User: What surface does this minibinder cover on its target, protein MIX23 from Triatominae?

Target: MECGDFLEFQDILKKMRDVDDKIVYALNASVPSPSFRSEINPTQTCEELYNKLQENHDDREKSIRNCIFNTADKIRGLKEKRASGDVDLSVAKLLNQEQTKLRLLKSELNVEEVVRNRSLKLYYERCRGFYKPKNWNLK

Starting binder: SRILRRLRRELLEIREELRRDIRRKKRRKRRLERDRRLSRSTRRRKVSGTKFIIHGLRQMLRQVNGLIELVEKVLRGAQ

Structure prediction before any mutation:
């Protein structure tokens, strides 16, 4: 799949991350304290929230990695054109643009890891008494 | 609760914005598919890039729908 326009993709990523913030806000407003039990099932709610947070992060990471792969492949093709003696200025400009795009995409992976860790810390603060996933890791 | 109902309203608005964005991108995809002024390879690249963006918007729509479902479940349980 050809990677689309970077600015449009980045905007989608930012909006998706904002949705995750809304999930965390909803949890903070909704999950009752451990000292008072409600008719809401807090264990099930925390389990569903954890699964949604992880699914959302995994989906974004996969999309970013797919875009990185396609961009790296395009860069390889442009370098091959240049190596065959193609001195066309448009090849040089496109190569620079795609190399910049690749660096920005790799930065988006770093942002995604930061977002994941922040979400897990907030999740843990509210949900640790109700649901503890088996592969739980805090950094 | 007032906070949860406001959040639900905001999520519903985001959902409608996403639906509109998807429709716009689908229309753009159709225009590109019919644009014979573009070379075959250029047309295929542009259609593929638009499909990638539509896929991303659909993923976001799925996330928003899941969040709405969770919020509505919590609102029912709080009554």
């Amino acid at each position: 799949m050809e990677c689309g326009d970077f600015l449009e993709f980045q905007d989608i990523l930012k909006k998706m991350r904002d949705v995750d913030d809304k999930i965390v806000y909803a949890l903070n407003a909704s999950v009752p304290s451990p000292s008072f039990r409600s008719e809401i099932n807090p264990t099930q709610t925390c389990e569903e929230l954890y699964n949604k947070l992880q699914e959302n992060h995994d989906d974004r990471e996969k999309s970013i990695r797919n875009c990185i792969f396609n961009t790296a492949d395009k860069i390889r093709g442009l370098k091959e054109k240049r190596a065959s003696g193609d001195v066309d200025l448009s090849v040089a400009k496109l190569l620079n643009q795609e190399q910049t795009k690749l660096r920005l995409l790799k930065s988006e992976l770093n942002v995604e890891e930061v977002v994941r860790n922040r979400s897990l810390k907030l999740y843990y603060e509210r949900c640790r008494g109700f649901y503890k996933p088996k592969n739980w890791n805090l950094k | 609760s007032r906070i949860l109902r406001r959040l639900r309203r905001e999520l519903l608005e985001i959902r409608e914005e996403l639906r509109r964005d998807i429709r716009r991108k689908k229309r753009r995809k159709r225009r590109l598919e019919r644009d014979r002024r573009l070379s075959r390879s250029t047309r295929r690249r542009k259609v593929s890039g638009t499909k990638f963006i539509i896929h991303g918007l659909r993923q976001m729509l799925r996330q928003v729908n899941g969040l709405i479902e969770l919020v509505e479940k919590v609102l029912r349980g709080a009554q």

Advisor: Its two helices cover a mostly helical face of the target, where nonpolar F9, I12, M16 and I23 lie among charged residues such as E8, K22 and E48. The site extends to the target's N-terminal tail and the loop around F36. Every structure and binding effect here is a computed estimate, presumably reasonable but never measured.

User: The starting binder is the baseline. Its L4 rests against target S30, and its V64 grazes target V19. What do L4->Y and V64->A do?

Advisor: They are expected to reduce affinity sharply. Y4, on the first helix, reaches target A26, S30 and F36, but A64, on the second, has no stable contact, and binder I53 leaves target F9. The tyrosine may shift the binder, or the alanine may leave a gap.

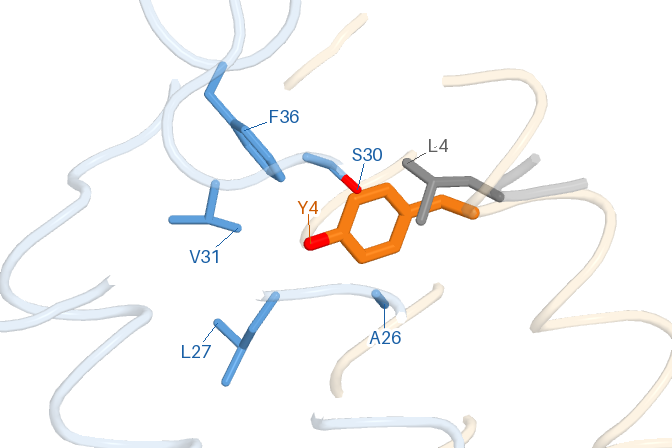
L4->Y near target A26, S30 and F36, with the old side chain gray, the new one orange and target residues blue. In every panel, a dashed line is a polar contact in that particular model; the discussion ignores those that don't recur across predictions.

User: Binder K25 forms a salt bridge with target E8, and L57 touches target I12. How about K25->Q with L57->F?

Advisor: Predicted affinity falls. F57 still meets I12, while Q25 hydrogen-bonds to E8. Giving up the charge pair is a plausible cost, though the two mutations cannot be separated.

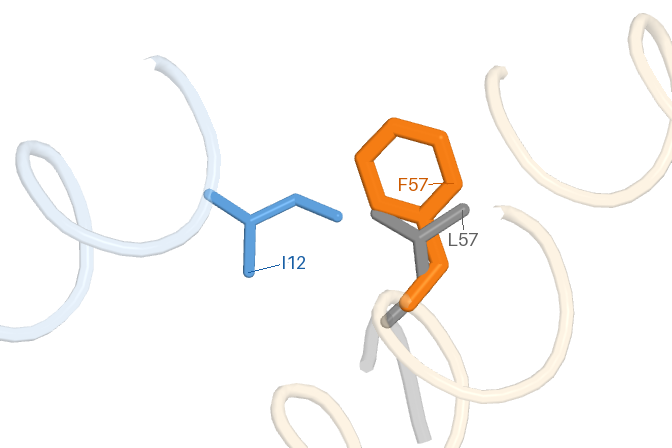
L57->F beside target I12.

User: What about L11->M, F52->I and M60->H? L11 brushes target K22, F52 sits among target M1, C3, F9 and C67, and M60 lies against target K15 and M16.

Advisor: This mutant is a far poorer predicted binder. It cannot be placed reliably, so its contacts are unknown. Losing an aromatic ring and putting polar histidine near M16 could both weaken the second helix's fit.

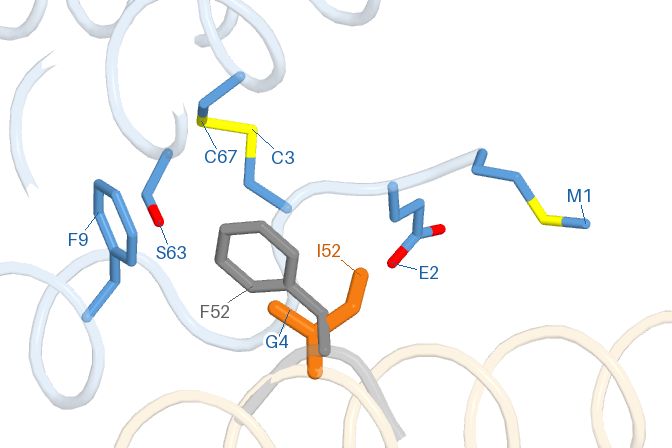
F52->I with target M1, C3, F9 and C67.

User: Suppose K25->E reverses the charge facing target E8, and V71->I enlarges a residue that skims target A26?

Advisor: The calculation disfavors the pair. E25 puts a negative charge beside E8, and I71 finds no lasting partner. Repulsion in place of a salt bridge is the likely cause.

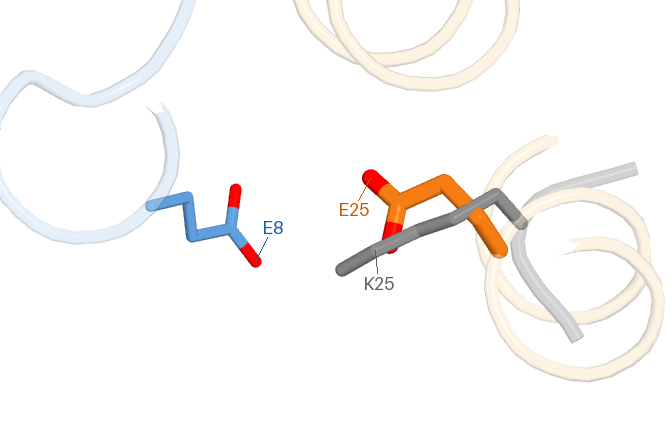
K25->E beside target E8.

User: Binder E10 pairs with target K22, and I53 nestles against target E8, F9 and I12. What happens with E10->L and I53->F?

Advisor: Predicted affinity falls steeply, and no dependable binding arrangement emerges. Leucine cannot keep the salt bridge, and phenylalanine may be too bulky for the isoleucine's place; either could be responsible.

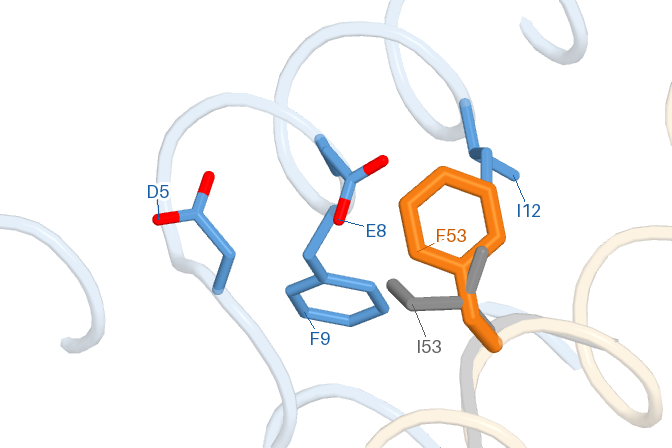
I53->F laid onto the baseline's pose, with target D5, E8, F9 and I12.

User: And L4->K with V64->F, at the positions touching target S30 and grazing target V19?

Advisor: They are predicted to be very harmful, leaving the binder's placement uncertain. A charge may suit the leucine's site poorly, or the large ring may crowd the valine's surroundings.

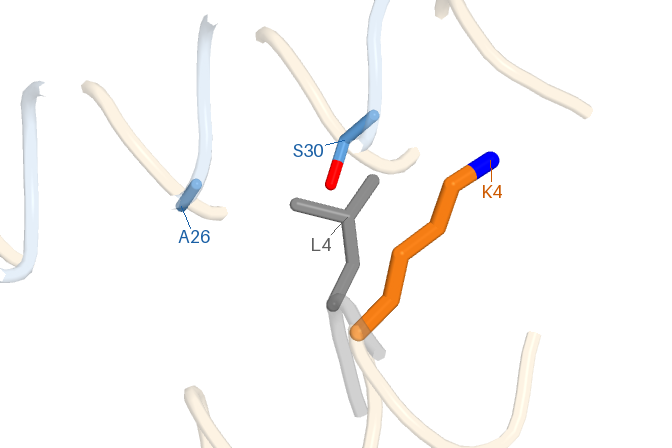
L4->K near target A26 and S30.

User: Binder R62 and K73 make salt bridges with target D59 and E48, respectively. What of R62->Q and K73->R?

Advisor: The pair is predicted to be harmless, with no gain to carry forward. R73 keeps the bridge to E48, while Q62 has no regular contact. The bridge to D59 therefore seems dispensable.

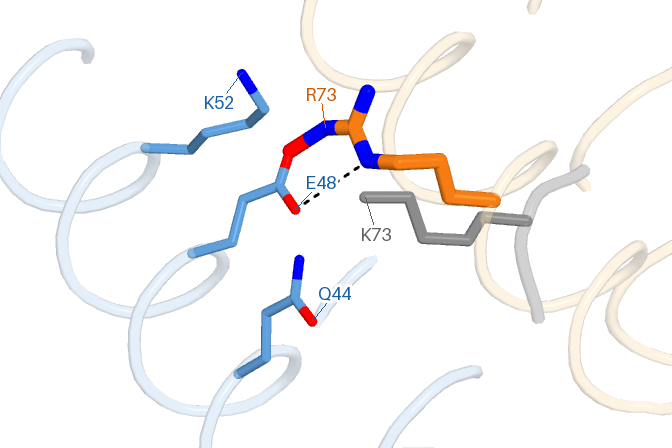
K73->R with target Q44, E48 and K52.

User: Binder L7 lies against target K22 and A26, and L70 against target K52. How do L7->F and L70->V fare?

Advisor: They give a poorer predicted binder. F7 keeps the same partners, whereas V70 only skims target E48. Valine is probably too short to span the gap, although the ring at position 7 may also cost something.

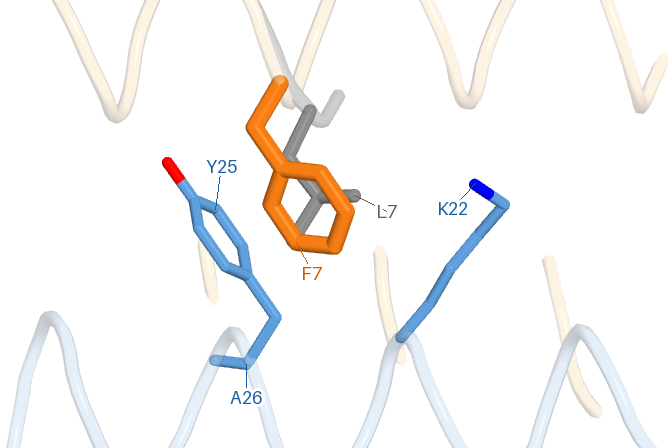
L7->F with target K22, Y25 and A26.

User: E17->M and V64->A alter residues with only glancing contacts, to target K15 and V19. What is the effect?

Advisor: They are expected to reduce affinity. Neither new side chain holds onto the target, and binder I53 again loses target F9. Both mutants containing V64->A share that loss, suggesting that valine supports the helix's seating indirectly.

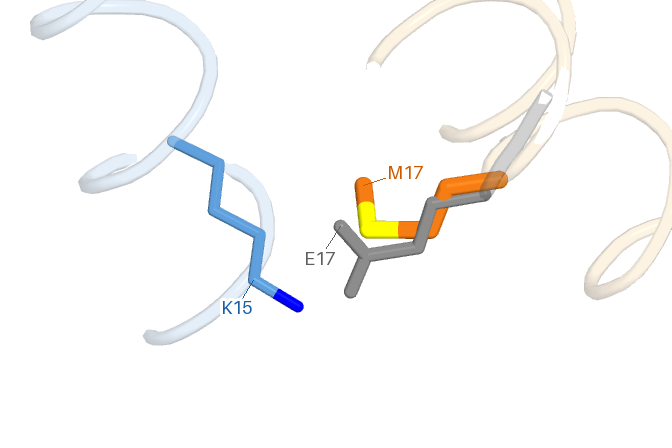
E17->M beside target K15.

User: What about R62->H and Q63->T, where R62 pairs with target D59 and Q63 leans on target N56?

Advisor: Predicted affinity is about level, so the baseline stands. H62 hydrogen-bonds to target K52, and T63 to N56 while also touching target V19 and I23. These gains may be offset by the lost salt bridges at binder positions 62 and 73.

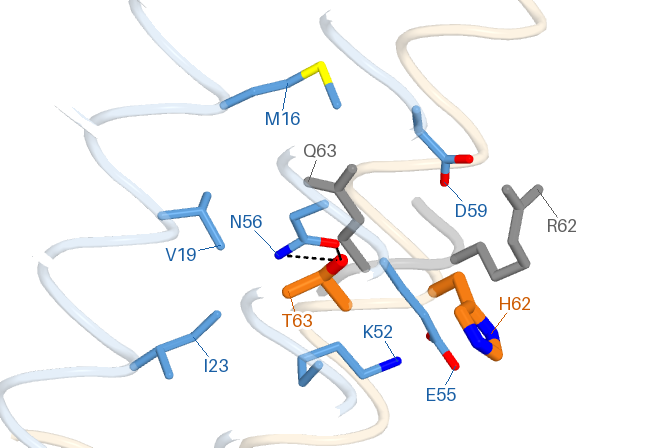
Q63->T and R62->H with target V19, I23, K52, N56 and D59.

User: Binder E10 bridges to target K22, and R45 lies along target E2. What follows from E10->K and R45->I?

Advisor: The calculation strongly disfavors this mutant and yields no trustworthy complex. K10 would presumably repel K22. Both mutants lacking E10 fare badly, which hints that its bridge matters, but each carries a second mutation.

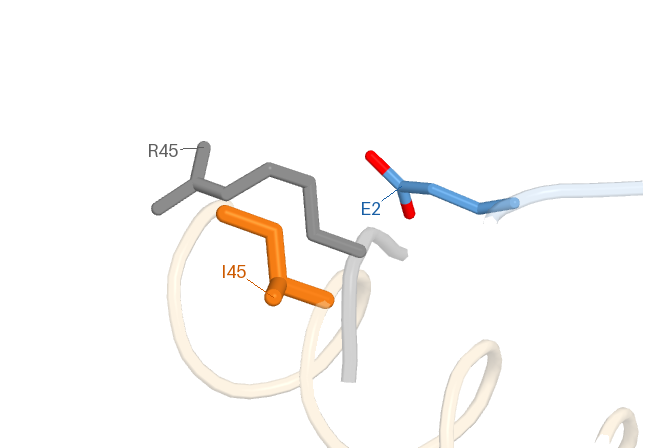
R45->I beside target E2.

User: Consider F52->N with L70->F. F52 contacts target M1, C3, F9 and C67, while L70 contacts target K52.

Advisor: Expected affinity hardly moves, and neither mutation is kept. N52 retains only C3, but F70 spreads over target T45, E48 and L49. Better packing at position 70 may compensate for a loss at binder position 52, or asparagine may simply be tolerated.

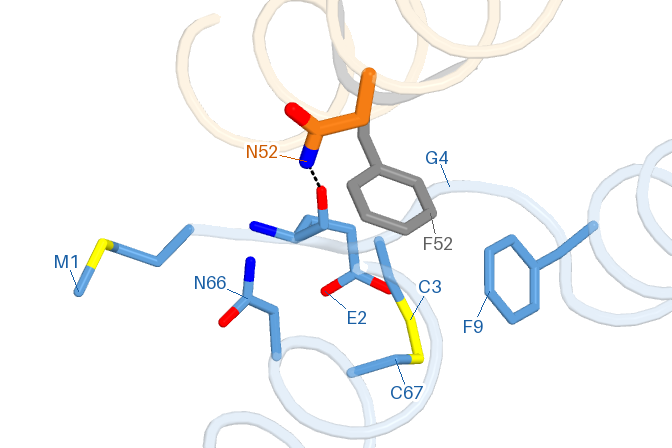
F52->N with target M1, C3, F9 and C67.

User: How about R45->E and Q59->M? R45 rests on target E2, and Q59 hydrogen-bonds to target S63.

Advisor: Predicted affinity rises, and this mutant becomes the baseline. E45 stays against E2 despite their like charges and forms a salt bridge with target K74. M59 lies against target D59, and binder S48 adds packing against E2. The new bridge and packing plausibly outweigh the repulsion, though neither mutation can claim the credit alone.

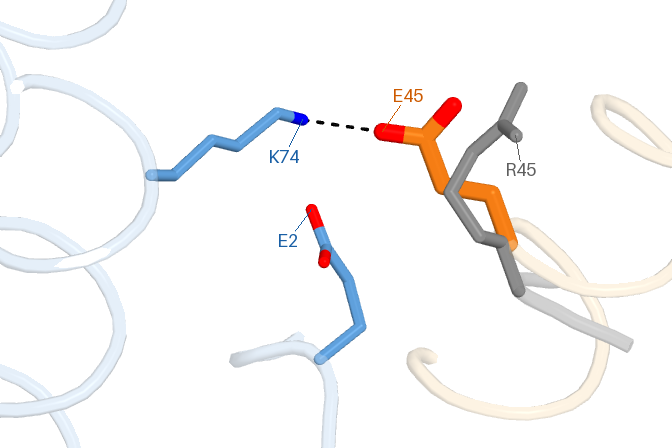
R45->E with target E2 and K74.

User: In this baseline, L11 grazes target V19, F52 meets the target's tail, F9 and C67, and I53 meets target G4, E8, F9 and I12. What do L11->V, F52->R and I53->G do?

Advisor: They are expected to reduce affinity greatly, with no reliable placement of the binder. Arginine brings charge to a largely nonpolar patch, while glycine removes a side chain and tends to loosen helices, so the packing around F9 probably suffers.

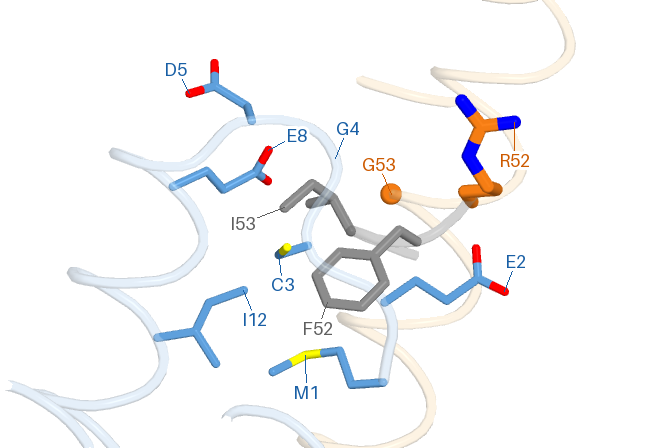
F52->R and I53->G with target M1, C3, E8 and I12.

User: Binder D21 has no consistent target partner, and G56 just reaches target I12. What about D21->S with G56->Q?

Advisor: The pair is predicted to be helpful, and both join the baseline. S21 remains unengaged, but Q56 lies against target F9 and I12 and hydrogen-bonds to target S63. Glutamine seems the likelier contributor, filling empty space with its methylene groups and offering its amide to the serine.

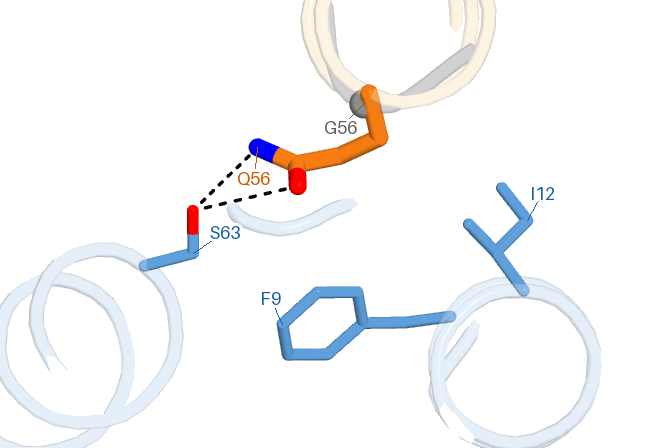
G56->Q with target F9, I12 and S63.

User: Binder I53 now touches target E8 and F9, and V74 touches target L27. What if I53->M accompanies V74->I?

Advisor: That makes a poorer predicted binder, so it is set aside. M53 adds target G4 and I74 moves to target T45, but binder S48, L70 and A78 lose packing against target E2, L27 and F36, respectively. Such scattered losses suggest that the second helix shifts.

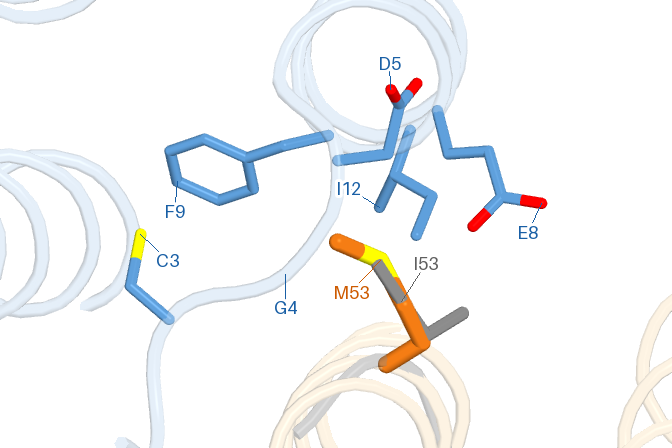
I53->M with target G4, E8, F9 and I12.

User: And R58->E with L67->N? R58 has no persistent contact, while L67 sits against target I23 and K52.

Advisor: These are predicted to be harmful. E58 stays free, N67 keeps only I23, and binder V74 and A78 lose target L27 and F36. A polar amide probably suits the surface around I23 less well than leucine does.

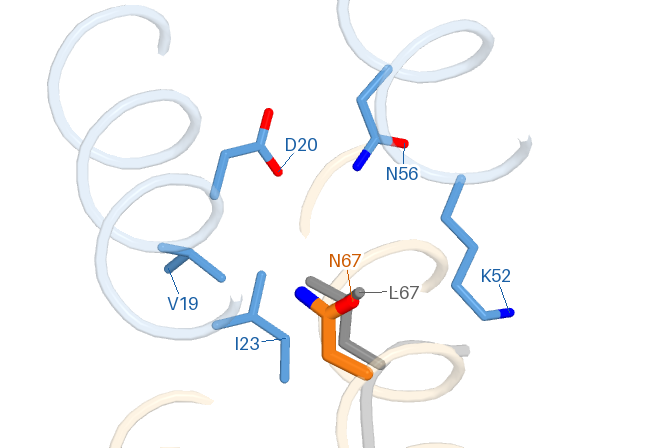
L67->N with target V19, I23, K52 and N56.

User: What about K25->Q and F52->T, replacing the partner of target E8 and the ring against target M1, C3, F9 and C67?

Advisor: Modelled affinity falls a long way. Q25 merely brushes target D5, T52 makes no lasting contact, and binder S48 loses its hydrogen bond to the backbone of target E2. This end of the interface appears to loosen, despite new contacts along the first helix.

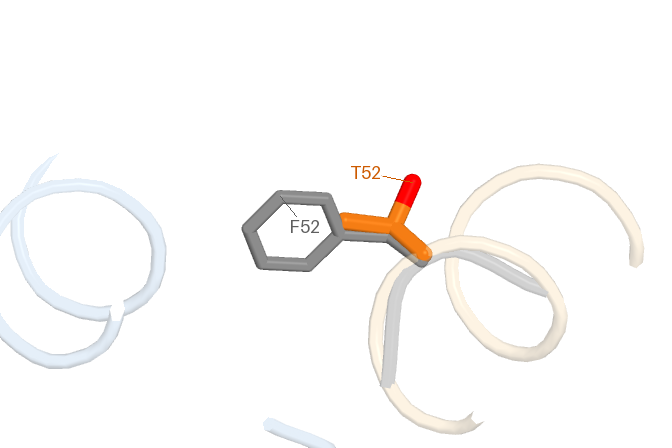
F52->T with the old binder laid onto the new pose and no target residue near enough to draw.

User: Binder M60 contacts target I12, K15 and M16; L70 contacts target L27, E48, L49 and K52; and V74 contacts target L27. How do M60->F, L70->F and V74->I fare?

Advisor: Together they are expected to enhance affinity, and all are kept. F60 covers target K15, M16 and V19, F70 adds target T45 to the leucine's partners, and I74 reaches target F36, I40 and T45. Larger nonpolar side chains likely fill this stretch better. Individual credit is unclear, since L70->F also appears in a neutral mutant and V74->I in a disfavored one.

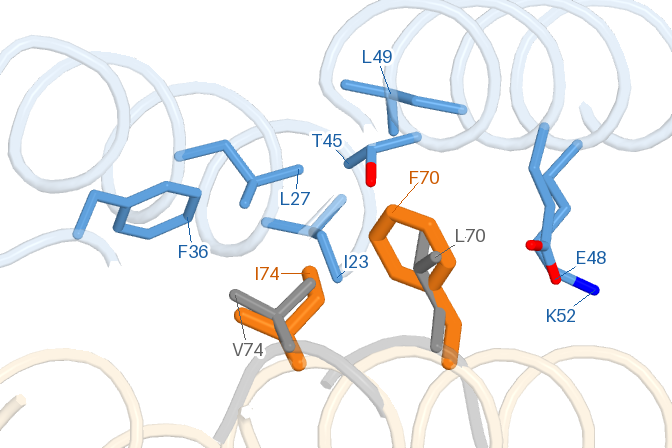
L70->F and V74->I with target L27, F36, T45, E48, L49 and K52.

User: Which design comes out best overall?

Advisor: This last baseline, a far better predicted binder than the start. It carries D21->S, R45->E, G56->Q, Q59->M, M60->F, L70->F and V74->I.

Final binder: SRILRRLRRELLEIREELRRSIRRKKRRKRRLERDRRLSRSTRREKVSGTKFIIHQLRMFLRQVNGLIEFVEKILRGAQ

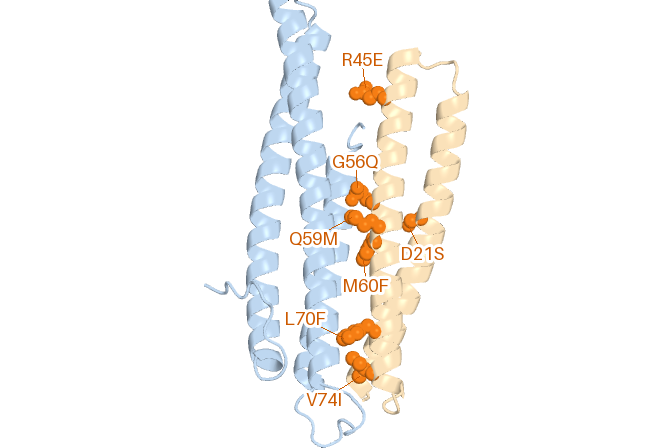
The whole final complex, with the target pale blue, the binder pale orange and side chains that differ from the start as orange spheres.

User: What does this target want from a binder?

Advisor: The predictions favor a well-filled, largely nonpolar face on the second helix. Binder F52 and I53 surround target F9, M59 and F60 cover target M16, L67 meets target I23, and F70 and I74 occupy the region around target T45. Binder Q56 combines packing with a hydrogen bond, while I3, L4 and L7 supply aliphatic contacts from the first helix.

They also favor complementary charges around that face: binder E10, K25, E45 and K73 opposite target K22, E8, K74 and E48, respectively. Binder position 62 appears permissive.

The calculation disfavors mutants that remove the charge pairs at binder positions 10 or 25, replace L4, I53 or V64, shorten position 70 or make position 67 polar. Replacing F52 is usually strongly disfavored too, except in the mutant pairing asparagine with F70. Bulk seems useful only where there is room, as mutants with phenylalanine at binder positions 7, 53, 57 or 64 are all poorer predicted binders. Because every mutant combines mutations, these preferences remain inferences.